# Side-chain chemistry at the interface of a minibinder and a DUF3806 domain

A binder that covers both greasy and charged surface must bury the first without stripping the second of hydrogen-bond partners. The DUF3806 domain-containing protein from an unclassified Agarivorans posed this problem, with aromatic and aliphatic helical residues lying between lysines and an acidic loop.

Target sequence: MQNGLINISPEKEDWFATPRSNGMKLLRNYASTDVVTPENLDIAFNNWSESASDKKPPEIVVGYGLGVLFGDYMLKQTGGKWMAATDDQDFELAVLFDNGAVAYPIDSVWKRMPKNADEIAFFEPIWNVITRELST

Starting 79-residue minibinder: MSKLEEIRELVEKFGARIVAKGRRLKDEEYLENLEKAVEIVIFPPRRVGNYLEYPVSAKFEDEDGTEWYFPFVVRIRLN

The two are predicted to dock like this:
């Protein structure tokens, strides 16, 4: 991915509406809550992952939904901002923190999909690492 | 031809890419997830810069009737 972070314009904020709605439904359906925290995201992800239903929402719905909520949580806690990494062929959403560090919350969810059957918490450990790095 | 096969043809024969907001997956990974869709709507293409873009909406439905939507773009570089 080529670097090139730009601020997300107001008209591009529609990029988040559907993933946020999906994420909130995942929290309600799989974690019985509407409170966005790394712990609750882990509960929702684990219960979704452990569901044997072949009609459960697919990985692309879950990855973007929970990923956008995770990014929203990061911004609420730190005052950072959503950014877009774009080039000729690609869009990638990132969170930029005040110290210049960048996180990719949707990618964090994607990296766990193939290996997530037995993991019950990864949003919270990722957030703990981020908070340690931001404090230095 | 199904809507999914139309998208696959665009990717495989016309060099199109699937673009969703956030971290990009391989096109085949999107296509595998889209096999679960109960409805796919492909909107008329538009030119955006050097790209021809097809907006797409996929709908999924779980056992209790909850509906899930996944919007994305299939785009072809024109230069």
């Amino acid at each position: 991915m080529q670097n090139g972070l730009i601020n997300i314009s107001p008209e591009k904020e529609d990029w988040f509406a559907t993933p946020r709605s999906n994420g909130m439904k995942l929290l309600r359906n799989y974690a019985s809550t509407d409170v966005v925290t790394p712990e609750n995201l882990d509960i929702a992800f684990n219960n979704w992952s452990e569901s044997a239903s072949d009609k459960k929402p697919p990985e692309i719905v879950v990855g973007y939904g929970l990923g956008v909520l995770f990014g929203d949580y990061m911004l609420k806690q730190t005052g950072g901002k959503w950014m877009a990494a774009t080039d000729d062929q690609d869009f990638e959403l990132a969170v930029l923190f005040d110290n210049g560090a960048v996180a990719y919350p949707i990618d964090s969810v994607w990296k766990r999909m193939p290996k997530n059957a037995d993991e019950i918490a990864f949003f919270e450990p990722i957030w703990n690492v981020i908070t340690r790095e931001l404090s230095t | 031809m199904s809507k999914l096969e139309e998208i696959r043809e665009l990717v495989e024969k016309f060099g199109a890419r699937i673009v969703a907001k956030g971290r990009r997956l391989k096109d085949e990974e999107y296509l595998e997830n889209l096999e679960k869709a109960v409805e796919i709507v492909i909107f008329p293409p538009r030119r955006v810069g050097n790209y021809l873009e097809y907006p797409v909406s996929a709908k999924f439905e779980d056992e209790d009737g909850t509906e899930w939507y996944f919007p994305f773009v299939v785009r072809i570089r024109l230069n």

All structures and binding effects described here were computed and would require experimental confirmation. Each step mutated the current lead, the best design up to that point.

## The binder loop around position 23

In the first step, R23Y appeared to improve predicted binding. The arginine had formed salt bridges with target E92 and D107 and touched W110. Tyrosine kept contact with all three, hydrogen-bonded to D107 and added side-chain contacts with target Y64 and I106, while binder G22 gained a backbone hydrogen bond to target L93. A ring with a polar tip probably suited this mixed surface better than a charge did. This variant became the current lead.

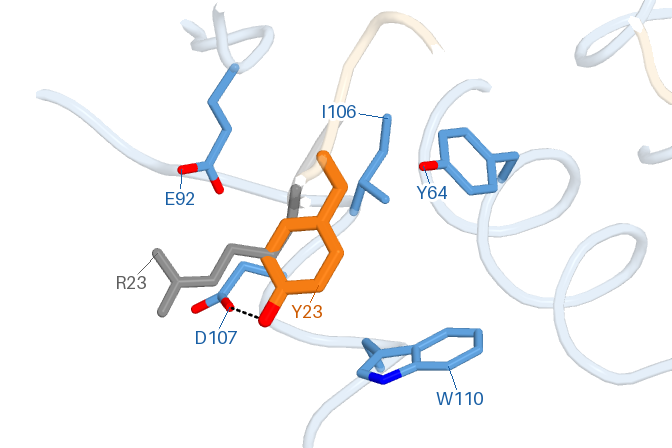
R23Y with target Y64, E92, I106, D107 and W110, showing the old side chain in gray, the new one in orange and target residues in blue. Throughout, dashed lines are the polar contacts of just the one model drawn; a bond that most other predictions lack is treated as absent in the text.

For predicted binding, K21W was neither a gain nor a loss. Lysine had rested against target W15 and F91, and tryptophan also reached I8, K12 and L93. The wider contact brought no evident benefit, and the current lead stood.

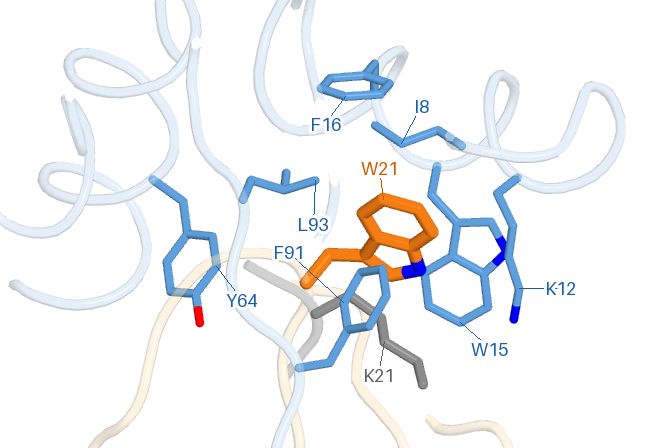
K21W among target I8, K12, W15, F91 and L93.

With A20M, G22H, R24N and W68L together, engagement of the target was expected to be severely impaired. Binder residue 20 moved from target Y64 to W15, H22 lacked glycine's backbone bond to target L93, N24 lost the salt bridge to target D87, and L68 no longer reached target L26. The damage could not be assigned to any one mutation.

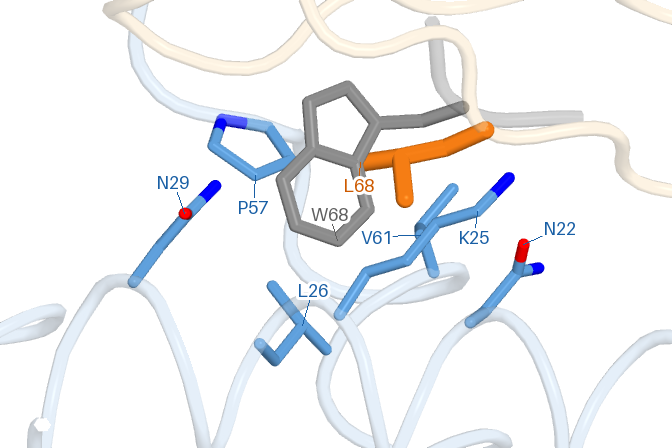
W68L beside target N22, K25, L26, P57 and V61.

## Binder helix 2 and the preceding loop

Next to the current lead, the N33L variant was predicted to bind far worse. Asparagine had lain against target P58 and I60 and hydrogen-bonded to the backbone of E59 and I60. Leucine touched target I60 and W110, but its side chain cannot form hydrogen bonds. Backbone amides near the start of a helix often need an outside partner, which N33 plausibly supplied.

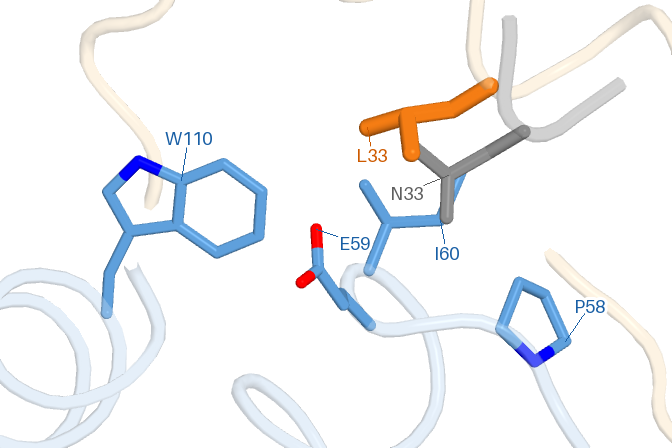
N33L near target P58, E59, I60 and W110.

L25F appeared to weaken binding in the model. Phenylalanine retained leucine's contact with target W110 and added I60, while binder E29 also met W110. These added contacts did not explain the decline.

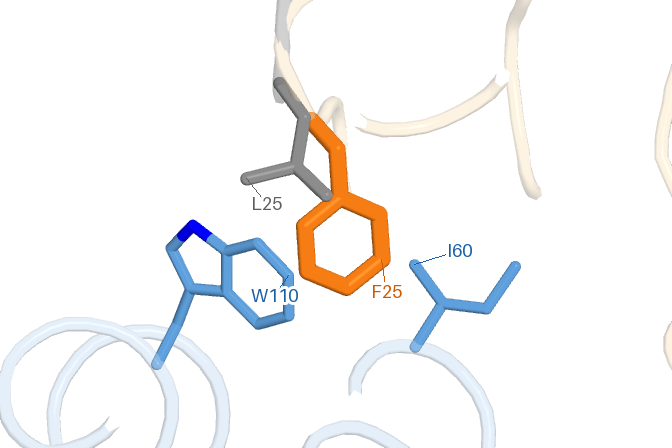
L25F next to target I60 and W110.

The combination of G22A, E29D, N33Q and Y69V was a setback for predicted binding. In the binder, A22 lost the backbone bond to target L93, and the shorter D29 lost the salt bridge to target K115. Q33 preserved the hydrogen bonds to target E59 and I60 but left P58, while V69 kept its backbone bond to target N22 and added contact with T18. The individual effects remained unresolved.

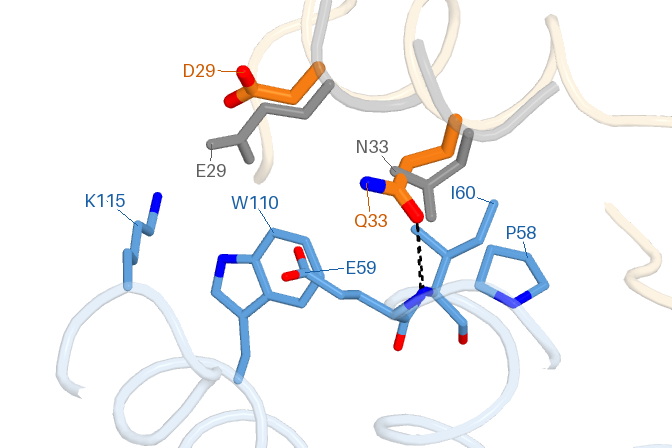
N33Q and E29D with target P58, E59, I60, W110 and K115.

## The binder sheet and the flanks of the site

Introducing E61W was expected to impair engagement greatly. Both glutamate and tryptophan only grazed target K55, so the contacts offered no explanation.

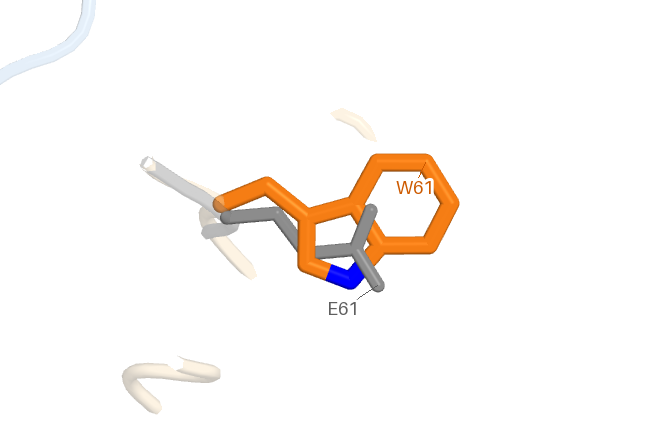
E61W, with no target residue close enough to be drawn.

The W68H variant was likewise predicted to bind far worse than the current lead. Tryptophan had nestled among target N22, K25, L26, P57 and V61, whereas the histidine variant could not be placed reliably on the target. Its smaller, more polar ring may have filled this pocket inadequately.

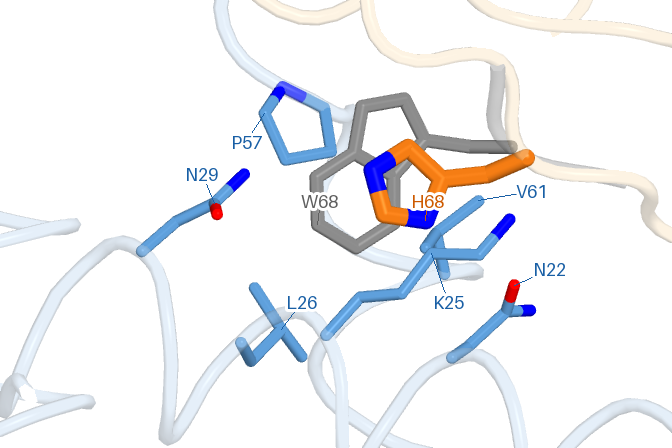
W68H, laid onto the earlier design's pose, with target N22, K25, L26, P57 and V61.

E67K appeared to leave predicted binding unchanged and was not retained. Either residue hydrogen-bonded to target K25 through its own backbone, which probably explains why reversing the side-chain charge mattered so little.

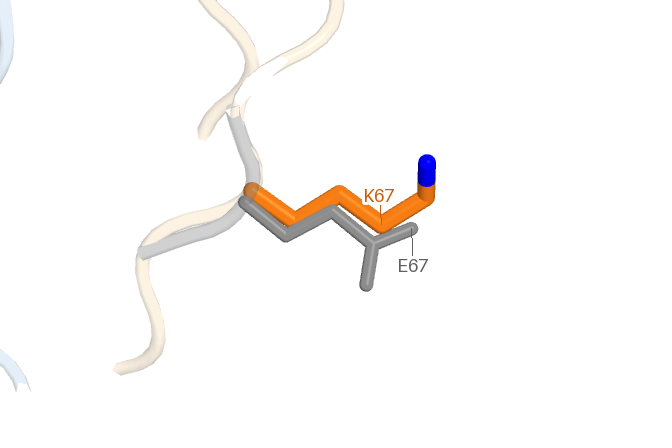
E67K, with no target residue near enough to be shown.

In modelled binding, E29R fell behind the current lead. Glutamate's salt bridge to target K115 gave way to one with E59, along with a contact to W110 and a hydrogen bond to the M113 backbone. A positive charge near K115 may have offset these gains.

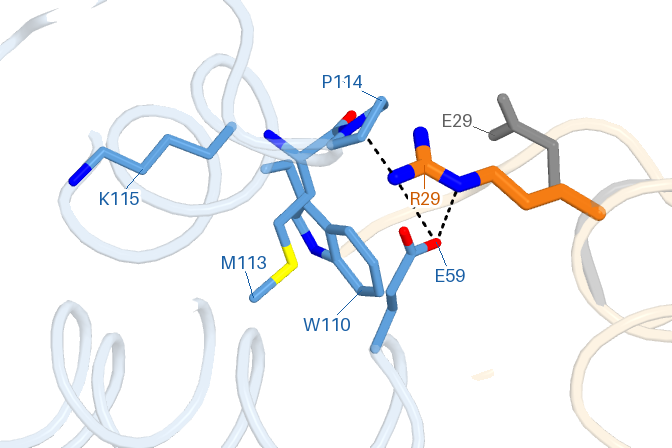
E29R with target E59, W110, M113 and K115.

With F60L, engagement was predicted to suffer heavily. Phenylalanine had covered target P58 and V61, and the leucine variant yielded no trustworthy binding arrangement. Aromatic faces stack well against proline, so hydrophobicity alone was probably insufficient here.

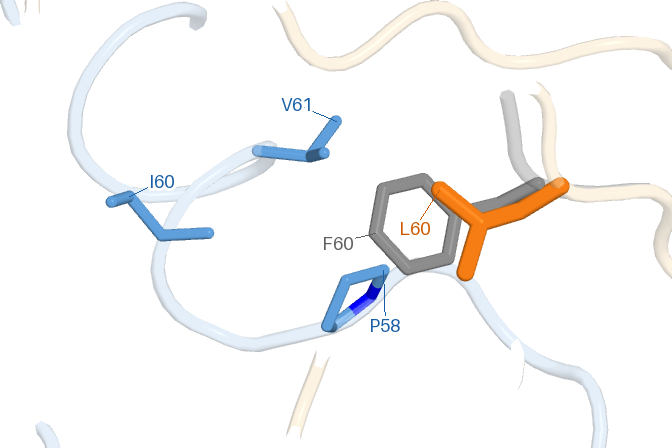
F60L beside target P58, I60 and V61.

Compared with the current lead, the R24P variant bound less well in the prediction. Proline touched target D90 and E92 but gave up arginine's salt bridge to D87. The acidic loop presumably favored a cation, although proline's constraint on the backbone could also have contributed.

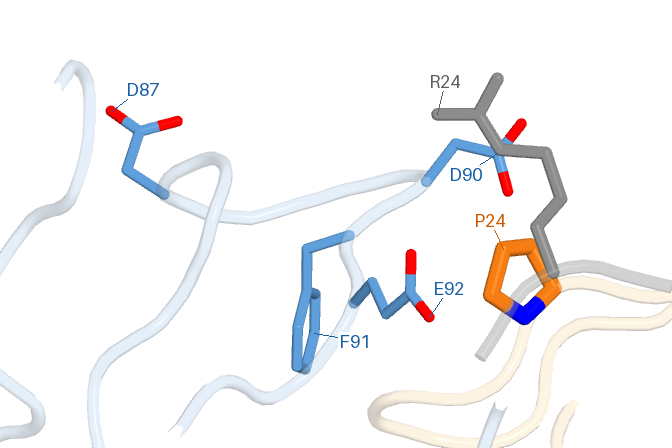
R24P facing target D87, D90, F91 and E92.

W68Y appeared to strengthen predicted binding. Tyrosine preserved tryptophan's contacts with target N22, K25, L26, P57 and V61 and added a hydrogen bond to N29. Binder T66 also came against target K25 and hydrogen-bonded to N29. Taken with the histidine result, this suggested that the pocket needed a substantial ring and rewarded a well-placed hydroxyl. The variant became the current lead.

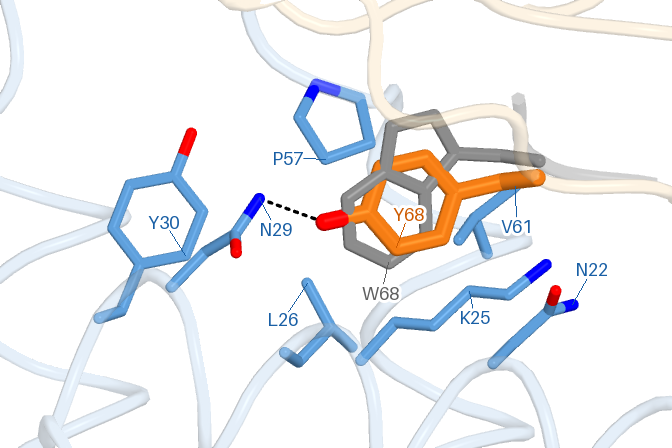
W68Y with target N22, K25, L26, N29, P57 and V61.

## The loop and strand 5 together

Applied jointly, A20S, K21W, T66E and Y69L improved on the current lead in predicted binding. Binder S20 retained only a marginal contact with target Y64. W21 lay against target W15 and F91, as lysine had, and added a backbone hydrogen bond to L93. E66 kept threonine's contacts and formed salt bridges with target K25 and R28, while L69 maintained the backbone bond to target N22. This step could not apportion the credit, and all four mutations were carried forward.

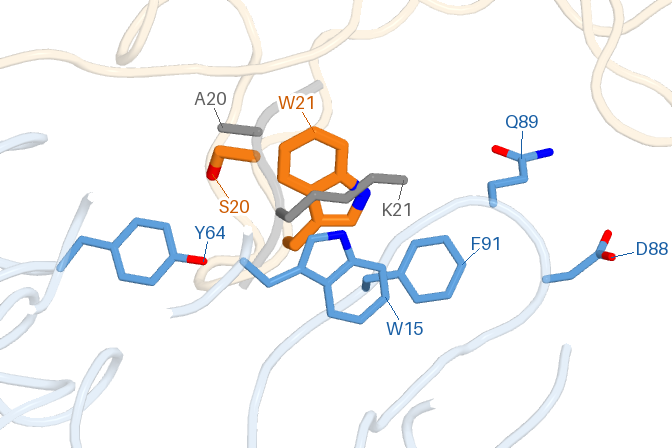
K21W and A20S near target W15, Y64, D88, Q89 and F91.

The reversion W21K was expected to impair engagement. Lysine still touched target W15 but lost F91 and the backbone bond to L93, and binder F70 lost contact with target V61. Tryptophan therefore seemed to contribute in this background, despite having been neutral earlier, and it was kept.

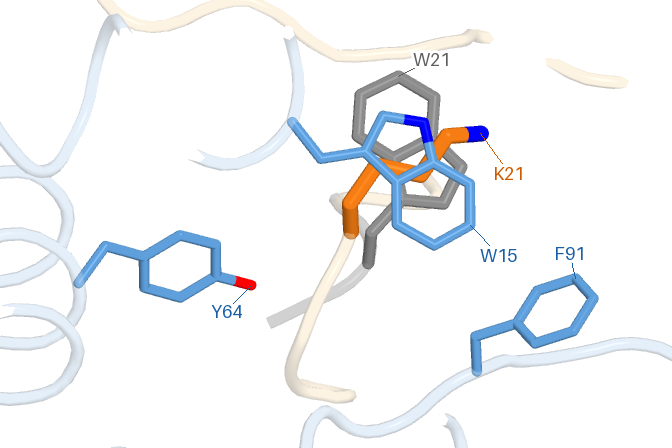
W21K with target W15, Y64 and F91.

The R77K variant was predicted to bind about as well as the current lead, which stayed in place. Arginine had formed a salt bridge with target D88, whereas lysine made no lasting contact, suggesting that this ion pair contributed little.

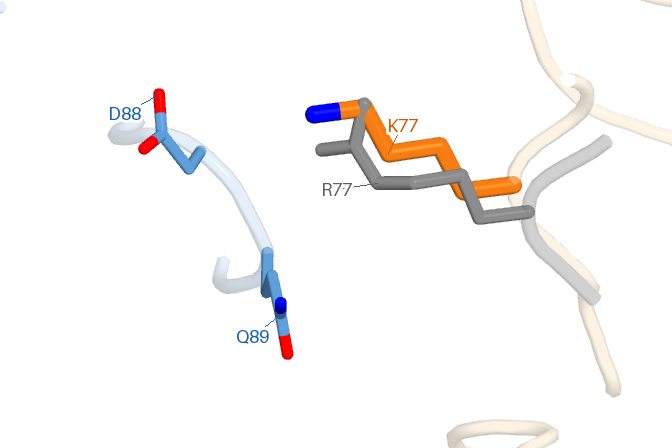
R77K near target D88 and Q89.

R24F appeared to weaken modelled binding sharply. In the current lead, arginine formed salt bridges with target D87 and E92, hydrogen-bonded to the A85 backbone and touched T86 and D90. Phenylalanine kept only the D90 contact, and neighboring binder Y23 drew away from target I60 and G63. As with proline, the loss of a charged hydrogen-bond donor among carboxylates was the likely cause.

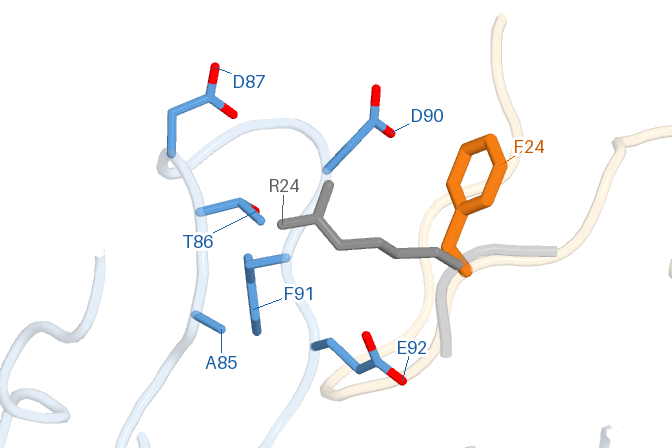
R24F facing target A85, T86, D87, D90 and E92.

## What the target asks of a binder

The best design carried A20S, K21W, R23Y, T66E, W68Y and Y69L. Its interface was modelled with confidence, and its predicted binding was far better than that of the starting design.

Final sequence: MSKLEEIRELVEKFGARIVSWGYRLKDEEYLENLEKAVEIVIFPPRRVGNYLEYPVSAKFEDEDGEEYLFPFVVRIRLN

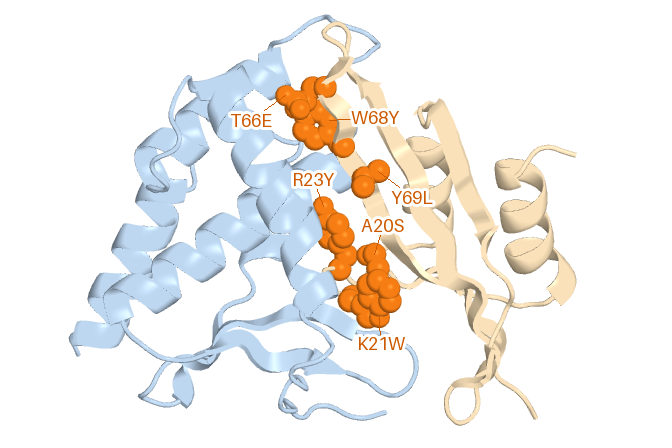
The final complex, with the target in pale blue, the binder in pale orange and side chains that differ from the start as orange spheres.

The predictions favored aromatic binder residues at the main packing sites: Y23 against target Y64, I106 and W110; F60 over target P58 and V61; and Y68 between target L26, P57 and V61, with a hydrogen bond to N29. W21 against target W15 and F91 helped only in the later background. The favored polar anchors were binder N33, bonded to the backbone of target E59 and I60, and R24, paired with target D87 and E92. Binder E66 complemented target K25 and R28, although its effect was never isolated, and positions 67 and 77 tolerated lysine.

The same predictions argued against histidine at binder position 68, leucine at 60, nonpolar replacements at 24 or 33, arginine at 29 and aromatic bulk at 25 or 61. Additional contacts did not reliably help, and the preferred side chains were those that matched the local shape while keeping the key polar groups paired.